Mutating a nanobody against an sce7726 family protein

The site on this sce7726 family protein from Enterobacterales posed a mixed chemical problem. Its mostly helical surface placed lysines and a glutamate beside nonpolar side chains and exposed backbone, so a binder had to accommodate charge, hydrophobic surface and hydrogen bonding within one small area. All structures and outcomes here came from computational prediction and may differ from real binding.

Target sequence: MDELSFKLKIANYFNETPDKIINFEYPFDYNKRRCDVLIVENDSVTAIEIKSNIDKLTNLKEQLFSYYQAFNTVYVACGDKHINEIKRIKGRFGIIYINNNEIKIVRKAKLKKTLNTRMILDMLDKTSLEKVIGIKMPTKQELIELILITYSQTEIQKIYYKTLKNKLSPIHKIFLKEKGKHITQEDIALLTLKSTRLSIN

Starting nanobody: QVQLVQSGGGLVQAGGSLRLSCAASVRTLSKYDVGWYRQAPGKQRELVADIIGFGITTYADSGKGRFTISRDNAKNTVYLQMNRLKPEDTAVYYCHAESLSDPDNSAWGQGTQVTVSS

This is the structural model for those sequences.
């Protein structure tokens, strides 16, 4: 089972709860990483790392450390090849088991209430940060520094959830309007792009 | 505890404009998620628009392109500018503020009637 097949099953699983905004390949960790699956809710953000049968687990712990900085709940999704090894790894992450017949949560993620404020602000674009603080500055870093001294940890996390939701909601509404009974590769492609559905990257 | 006082509203002909105001007791409305909601007779209260920070805004489809939410931090006031009003915009409009740091610190304004005649 390849990565696309995992994305299709995950999208179908969460499609039954239309109040969750799903996106794919969202950049984080100062653009050094992309989150395979992102799920945005009102007061939390979930990330899912996909380990297909052809993937290696060599960097999983380093990847998870970065995930914990930006996301309240983190899951690792895997199939038969990796499930036993991943279950032996301790941590906050939950485990989603996927095969041809089923998708199920075999370990629930531990909620992380406190995120890295500097990293989550970096995930927002400069225009959004300007709207947060009400000032234009030459660099994104200057905006981040001003926000960090102006808002508390809790306030910054609320801003983060709302801003992500506002960014992703328009494309997610298109997805909901245009999807059929079964989610397709084109639906995954639509939810992978930050721009219009017609954009091919 | 935040307290909200609304002003504006009234009767207007279709195609007209109104501006609603929501003034707060607290000094830092930018630390609140502030929204305008409306409730027509026999319907549930629905979100119209909201704002966090100085300009992170969301609009419901019913008023998108016609309604603009804005904030004047010097006056500690949030506005809803409503243009090209339609009879179906007739409702009681409420502002709501919720502290970003403490969700139990929230309040509704008293409500303002907006009536759009054909």
């Amino acid at each position: 089972m390849d990565e696309l097949s995992f994305k299709l099953k995950i999208a179908n699983y969460f499609n039954e709860t239309p109040d969750k905004i799903i996106n794919f390949e969202y950049p984080f960790d100062y653009n050094k990483r992309r989150c395979d699956v992102l799920i945005v809710e009102n007061d939390s953000v979930t990330a899912i790392e996909i380990k297909s049968n052809i993937d290696k687990l060599t960097n999983l712990k380093e990847q998870l450390f970065s995930y914990y900085q930006a996301f309240n709940t983190v899951y690792v999704a895997c199939g038969d090849k990796h499930i036993n090894e991943i279950k032996r790894i301790k941590g906050r992450f939950g485990i989603i088991y996927i095969n041809n017949n089923e998708i199920k949560i075999v370990r629930k993620a531990k909620l992380k209430k406190t995120l890295n404020t500097r990293m989550i602000l970096d995930m927002l674009d400069k225009t959004s940060l300007e709207k947060v603080i009400g000032i234009k500055m030459p660099t994104k870093q200057e905006l981040i520094e001003l926000i960090l001294i102006t808002y508390s940890q809790t306030e910054i996390q609320k801003i983060y959830y709302k801003t992500l939701k506002n960014k992703l909601s328009p494309i997610h509404k298109i997805f909901l309007k245009e999807k059929g009974k079964h989610i397709t590769q084109e639906d995954i492609a639509l939810l992978t792009l930050k721009s219009t559905r017609l954009s091919i990257n | 505890q935040v307290q909200l006082v609304q002003s504006g509203g009234g009767l207007v002909q279709a195609g007209g404009s109104l501006r609603l105001s929501c003034a707060a007791s607290v000094r830092t409305l930018s630390k609140y998620d502030v929204g305008w909601y409306r409730q027509a007779p026999g319907k549930q209260r629905e979100l119209v628009a909201d704002i966090i920070g100085f300009g992170i805004t969301t609009y419901a489809d019913s008023g998108k392109g016609r309604f603009t939410i804005s904030r004047d931090n010097a006056k500690n006031t949030v506005y809803l500018q409503m243009n090209r009003l339609k009879p179906e915009d007739t409702a009681v409009y409420y502002c709501h503020a919720e502290s970003l740091s403490d969700p139990d610190n929230s309040a509704w304004g008293q409500g303002t009637q907006v009536t759009v005649s054909s």

Numbering ran sequentially along each chain, not by an antibody scheme, and every residue numbered above 120 belongs to the target. At the start, the nanobody's CDR2 lay against target residues 131 to 134 and the helix bearing K162 and N166, while CDR1 and CDR3 met around E155. Each trial was made on, and compared with, the best design so far, called the template.

1. F54L in CDR2 left predicted affinity about the same. Leucine lay against target I133 and G134 as phenylalanine had, while its backbone hydrogen bond moved from K131 to V132. An aromatic ring seemed dispensable here, but the template kept F54.

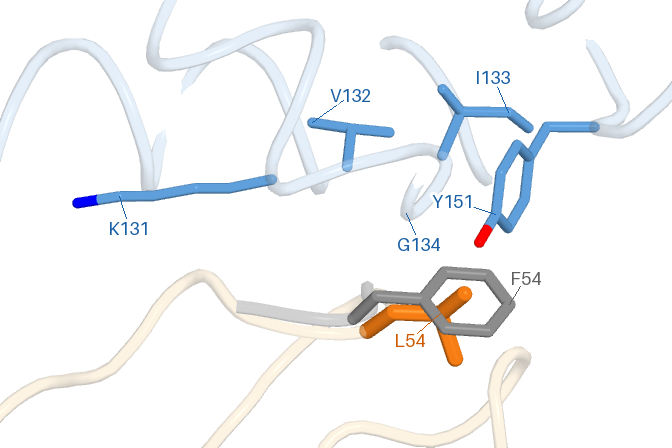
F54L beside target K131, V132, I133 and G134, with the old side chain gray, the new one orange and the target's residues blue. Here and below, any dashes link polar atoms that lie close in one sampled model; the discussion ignores those that don't recur across predictions.

2. K31D in CDR1 and I56F in CDR2 had a strongly negative predicted effect. The model could not place the variant reliably. K31 had formed a salt bridge with target E155, which aspartate would probably repel, though the larger ring at 56 may also have contributed.

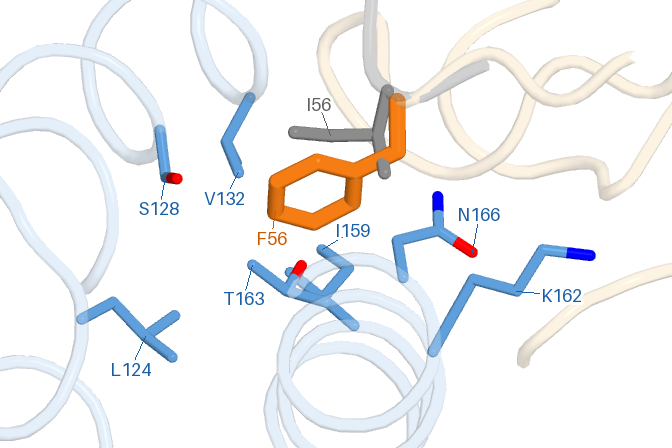
I56F near target S128, V132 and T163, with the variant laid onto the template's pose.

3. With S30I in CDR1 and I52M and I56T in CDR2, predicted affinity fell sharply, and no dependable complex emerged. I52 had rested on target I159 and K162, and I56 on a patch around V132. A flexible methionine and a small, polar threonine may have filled these spaces poorly, but neither was tested alone.

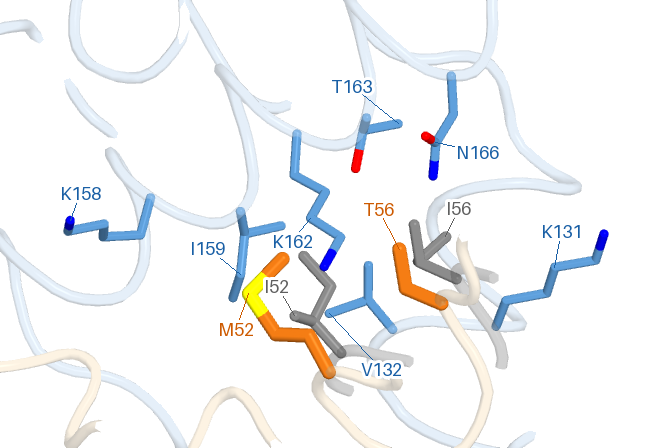
I56T and I52M among target V132, I159, K162 and T163.

4. D33E in CDR1 gave much higher predicted affinity. Aspartate had formed a salt bridge with target K162, and glutamate reached K158 as well. The extra methylene presumably let the same charge settle between lysines one helical turn apart. This variant became the template.

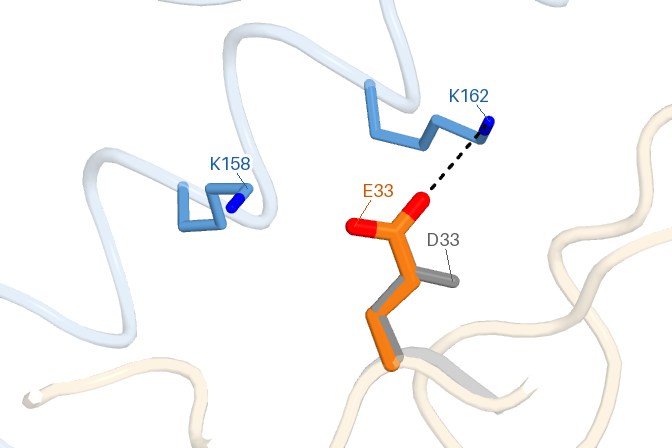
D33E with target K158 and K162.

5. G55A and I56V, both in CDR2, were neutral in their predicted effect. A55 kept the backbone hydrogen bond to target K131 and added nonpolar contact with it. V56 still met K131 and V132 but no longer reached S128 or T163. Neither mutation was carried forward.

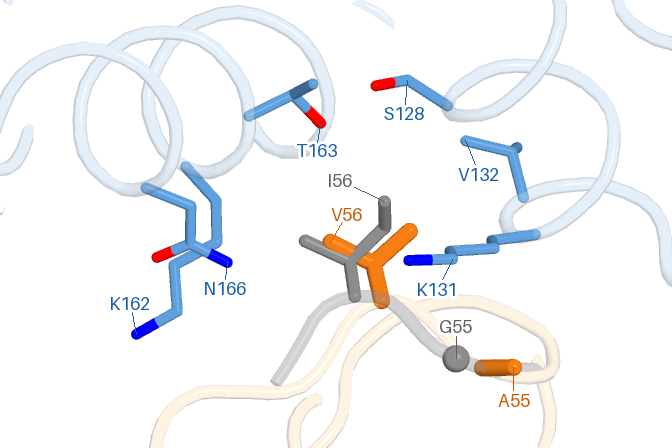
I56V and G55A near target S128, K131, V132 and T163.

6. I56V alone also left predicted affinity essentially unchanged. Valine again gave up target S128 and T163, and the backbone bond from F54 to K131 disappeared. Those contacts appeared expendable, and comparison with trial 5 suggested that A55 had made little difference. The template kept I56.

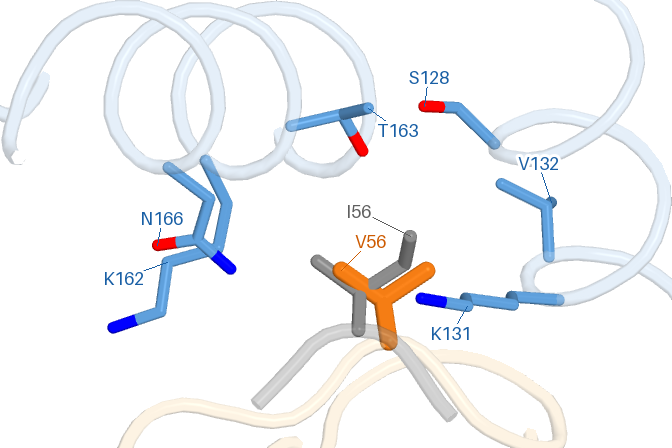
I56V facing target S128, K131, V132 and T163.

7. The predicted effect of D50Y and G53P in CDR2 was severely negative. The binding mode became uncertain. Tyrosine removed the charge that had paired with target K162, while proline restricted the backbone at a glycine that had only grazed K131, V132 and Y151. Either could have been responsible.

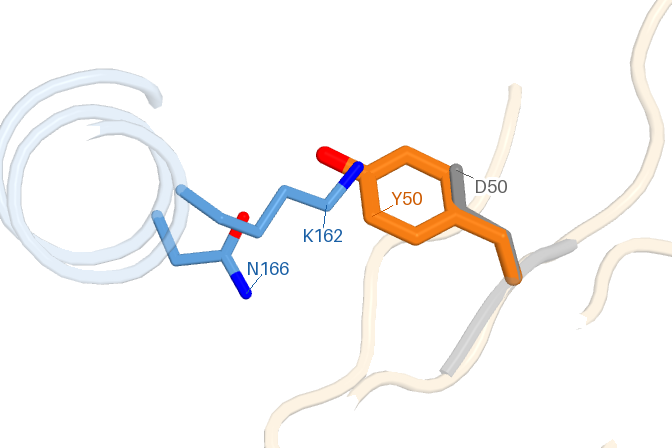
D50Y near target K162 and N166, with the variant superposed on the template's pose.

8. S30K, I56F and S101N, one in each CDR, lowered predicted affinity. K30 kept the backbone bond to target Y151, F56 extended its contacts to N166, and N101 added a hydrogen bond to S152. However, hydrogen bonds from F54 to K131, T57 to N166 and T58 to K162 were lost. The blame could not be assigned to one mutation.

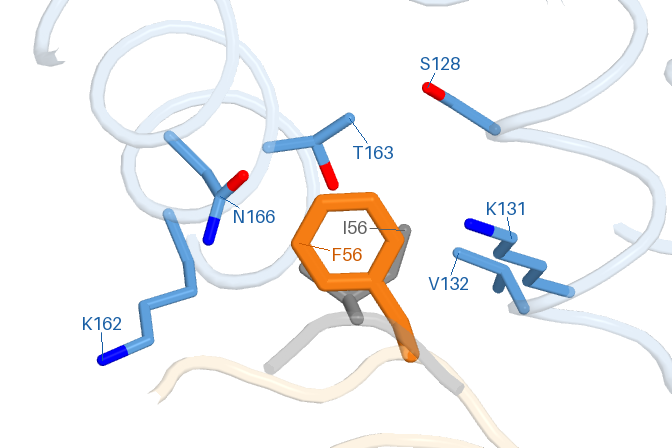
I56F against target S128, K131, V132, T163 and N166.

9. For S101T in CDR3, the predicted effect was negative. Threonine touched target T154 as well as E155, but S30 lost its hydrogen bond to Y151, K31 its bond to the T150 backbone, and L100 its contact with I159. The added methyl group may have nudged the neighboring loops out of position.

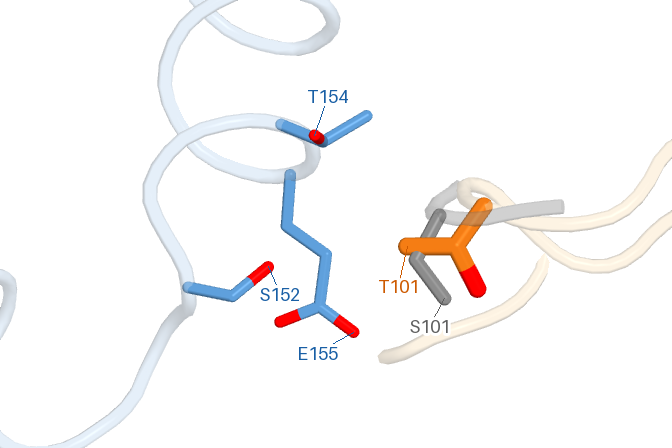
S101T beside target S152, T154 and E155.

10. Predicted affinity was lower with F54G. Glycine made backbone hydrogen bonds with target K131 and V132 but left I133 and G134 uncovered. Since leucine had been tolerated, the likely requirement was a sizable nonpolar side chain, which backbone bonding did not replace.

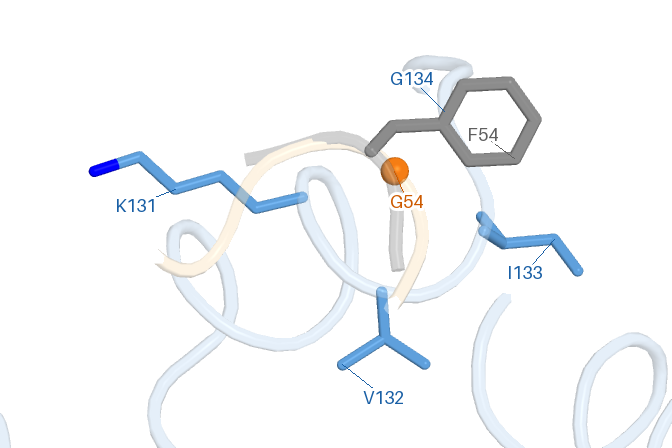
F54G alongside target K131, V132, I133 and G134.

11. S30G with F54T also reduced predicted affinity. T54 retained contact with target I133 and G134 and gained hydrogen bonds to the nearby backbone. G30 lost the bond to Y151, while L100 and S101 slipped off I159 and E155, respectively. The new polar contacts apparently did not offset these losses.

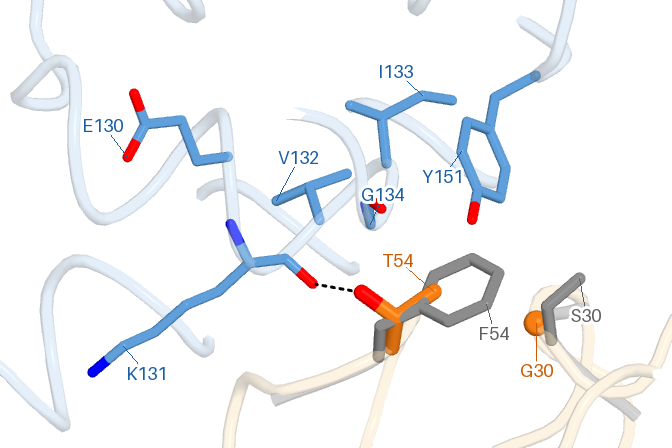
F54T and S30G with target K131, V132, G134 and Y151.

12. T57G and T58S in CDR2 had a negative predicted effect. The threonines had hydrogen bonded to target N166, and T58 to K162 too, whereas their replacements only brushed N166. I52 gained contact with K158, but the smaller residues may have left this end of the loop too loose.

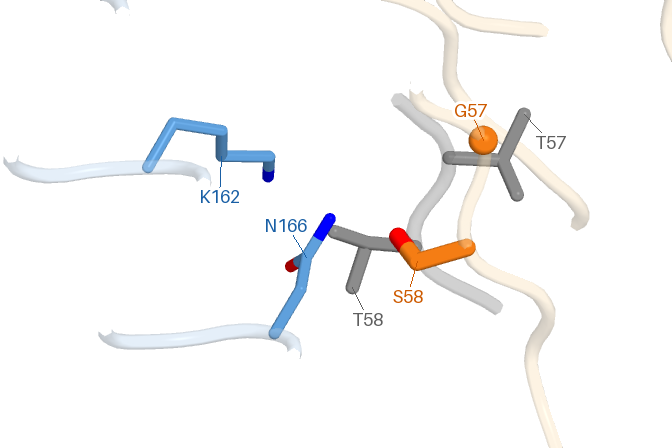
T58S and T57G near target K162 and N166.

13. S30H and I56Y raised predicted affinity. H30 kept the backbone bond to target Y151 and also leaned against that residue. Y56 retained isoleucine's contacts, reached N166 and made a backbone bond with K131. The hydrogen bonds lost in trial 8 were lost here too, so their absence alone could not explain that result. Both mutations entered the template, their separate contributions unknown.

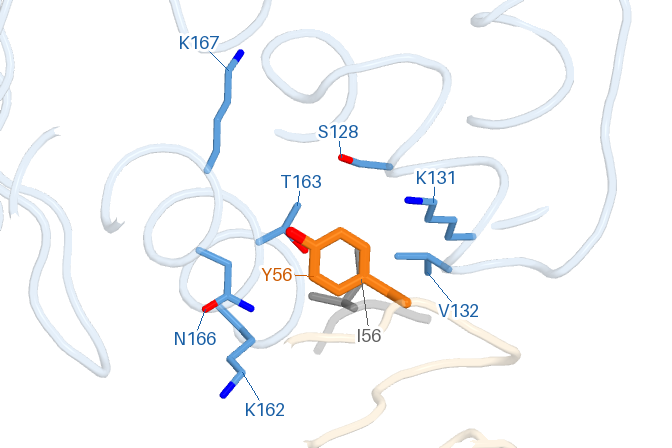
I56Y among target S128, K131, V132, T163 and N166.

14. G53F, F54Y and Y56M in CDR2 brought far lower predicted affinity. No trustworthy arrangement of the chains was found. A ring replacing G53 may have crowded target V132 and Y151, but the other mutations also altered the side chains covering K131 to G134, so the cause stayed open.

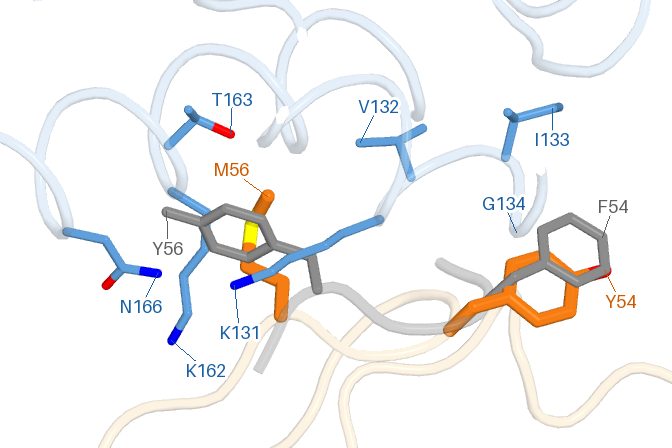
Y56M and F54Y around target K131, V132, I133 and G134.

15. The predicted effect of T58S in CDR2 with E98S and D104S in CDR3 was positive. The contacts did not explain it: S58 lost the hydrogen bond to target N166, S98 lost the salt bridge to K158, and position 104 had no lasting target contact before or after. All three were carried into the template.

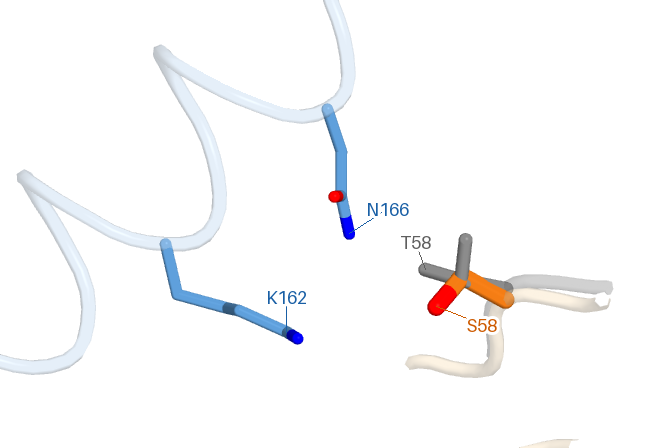
T58S beside target K162 and N166.

16. With F54D and S101F, predicted affinity dropped steeply, and the model gave no reliable placement. Aspartate put a charge where F54 had covered target V132, I133 and G134. Phenylalanine added bulk beside E155, where even threonine had been unfavorable. Both were plausible causes.

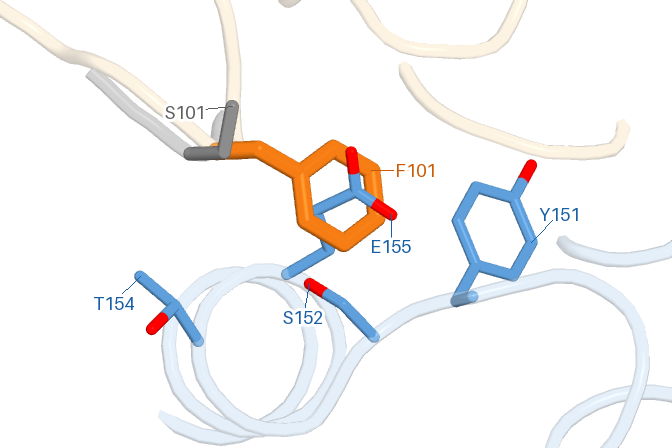
S101F near target T154 and E155, with the variant laid onto the template's pose.

17. K31N, D50W and L100R, spread across the three CDRs, had a large negative predicted effect. The complex could not be modelled with confidence. The mutations removed the charged partners of target E155 and K162 and put a positive charge beside K158 and I159, any of which might have disrupted the fit.

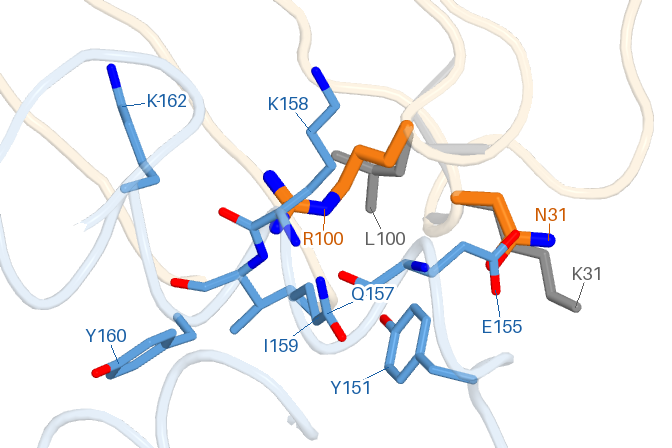
L100R and K31N near target E155, K158 and I159, with the variant superposed on the template's pose.

18. L100Y in CDR3 made predicted affinity much lower. Tyrosine kept leucine's contacts with target E155, K158 and I159 and added Y151, while S101 lost contact with E155. The ring may have been too bulky for this stretch of helix, although the contacts alone hardly accounted for so large a drop.

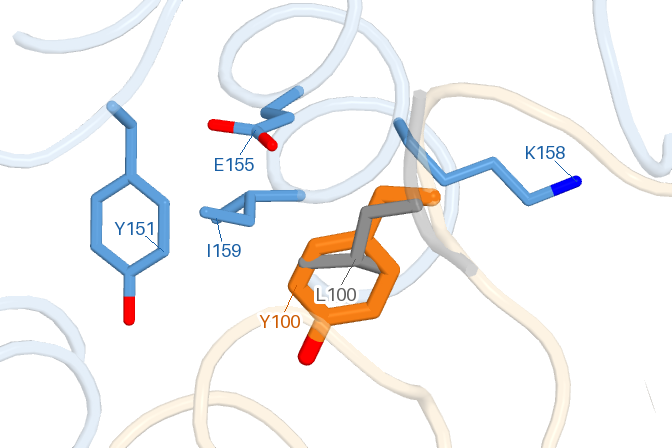
L100Y against target Y151, E155, K158 and I159.

The best design was the template from trial 15, carrying S30H, D33E, I56Y, T58S, E98S and D104S. Its interface was modelled with confidence, and its predicted affinity was far higher than that of the starting nanobody.

Final nanobody: QVQLVQSGGGLVQAGGSLRLSCAASVRTLHKYEVGWYRQAPGKQRELVADIIGFGYTSYADSGKGRFTISRDNAKNTVYLQMNRLKPEDTAVYYCHASSLSDPSNSAWGQGTQVTVSS

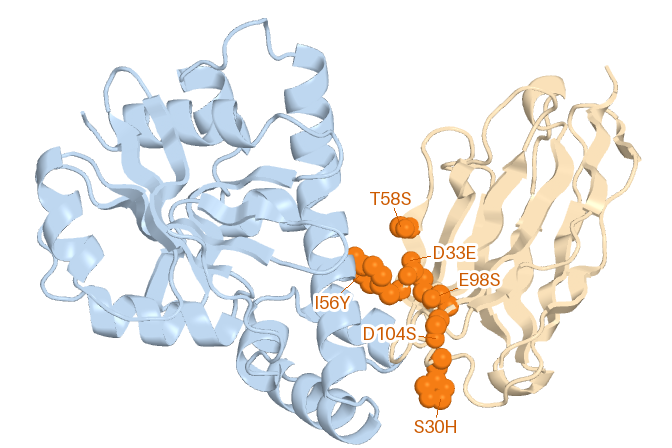
The final complex, with the target pale blue, the binder pale orange and side chains that differ from the start as orange spheres.

The predictions favored acidic side chains at binder positions 33 and 50 facing target K162, and lysine at 31 facing E155. Glutamate at 33 was the only gain traced to a single mutation, although its bridge to K158 was absent from the final model. Around these charges, they favored nonpolar contact: isoleucine at 52 and leucine at 100 on I159, and phenylalanine or leucine at 54 over I133 and G134, with the CDR2 backbone bonded to K131 and V132. Position 56 accepted isoleucine or valine, and tyrosine there was favored together with histidine at 30.

The predictions argued against removing the side chain at 54 or enlarging L100 or S101. Replacing K31, D50 or G53 also looked risky, though each was tried only in combination. Added contacts were no guarantee of higher predicted affinity, and several variants that gained them lost others along the interface.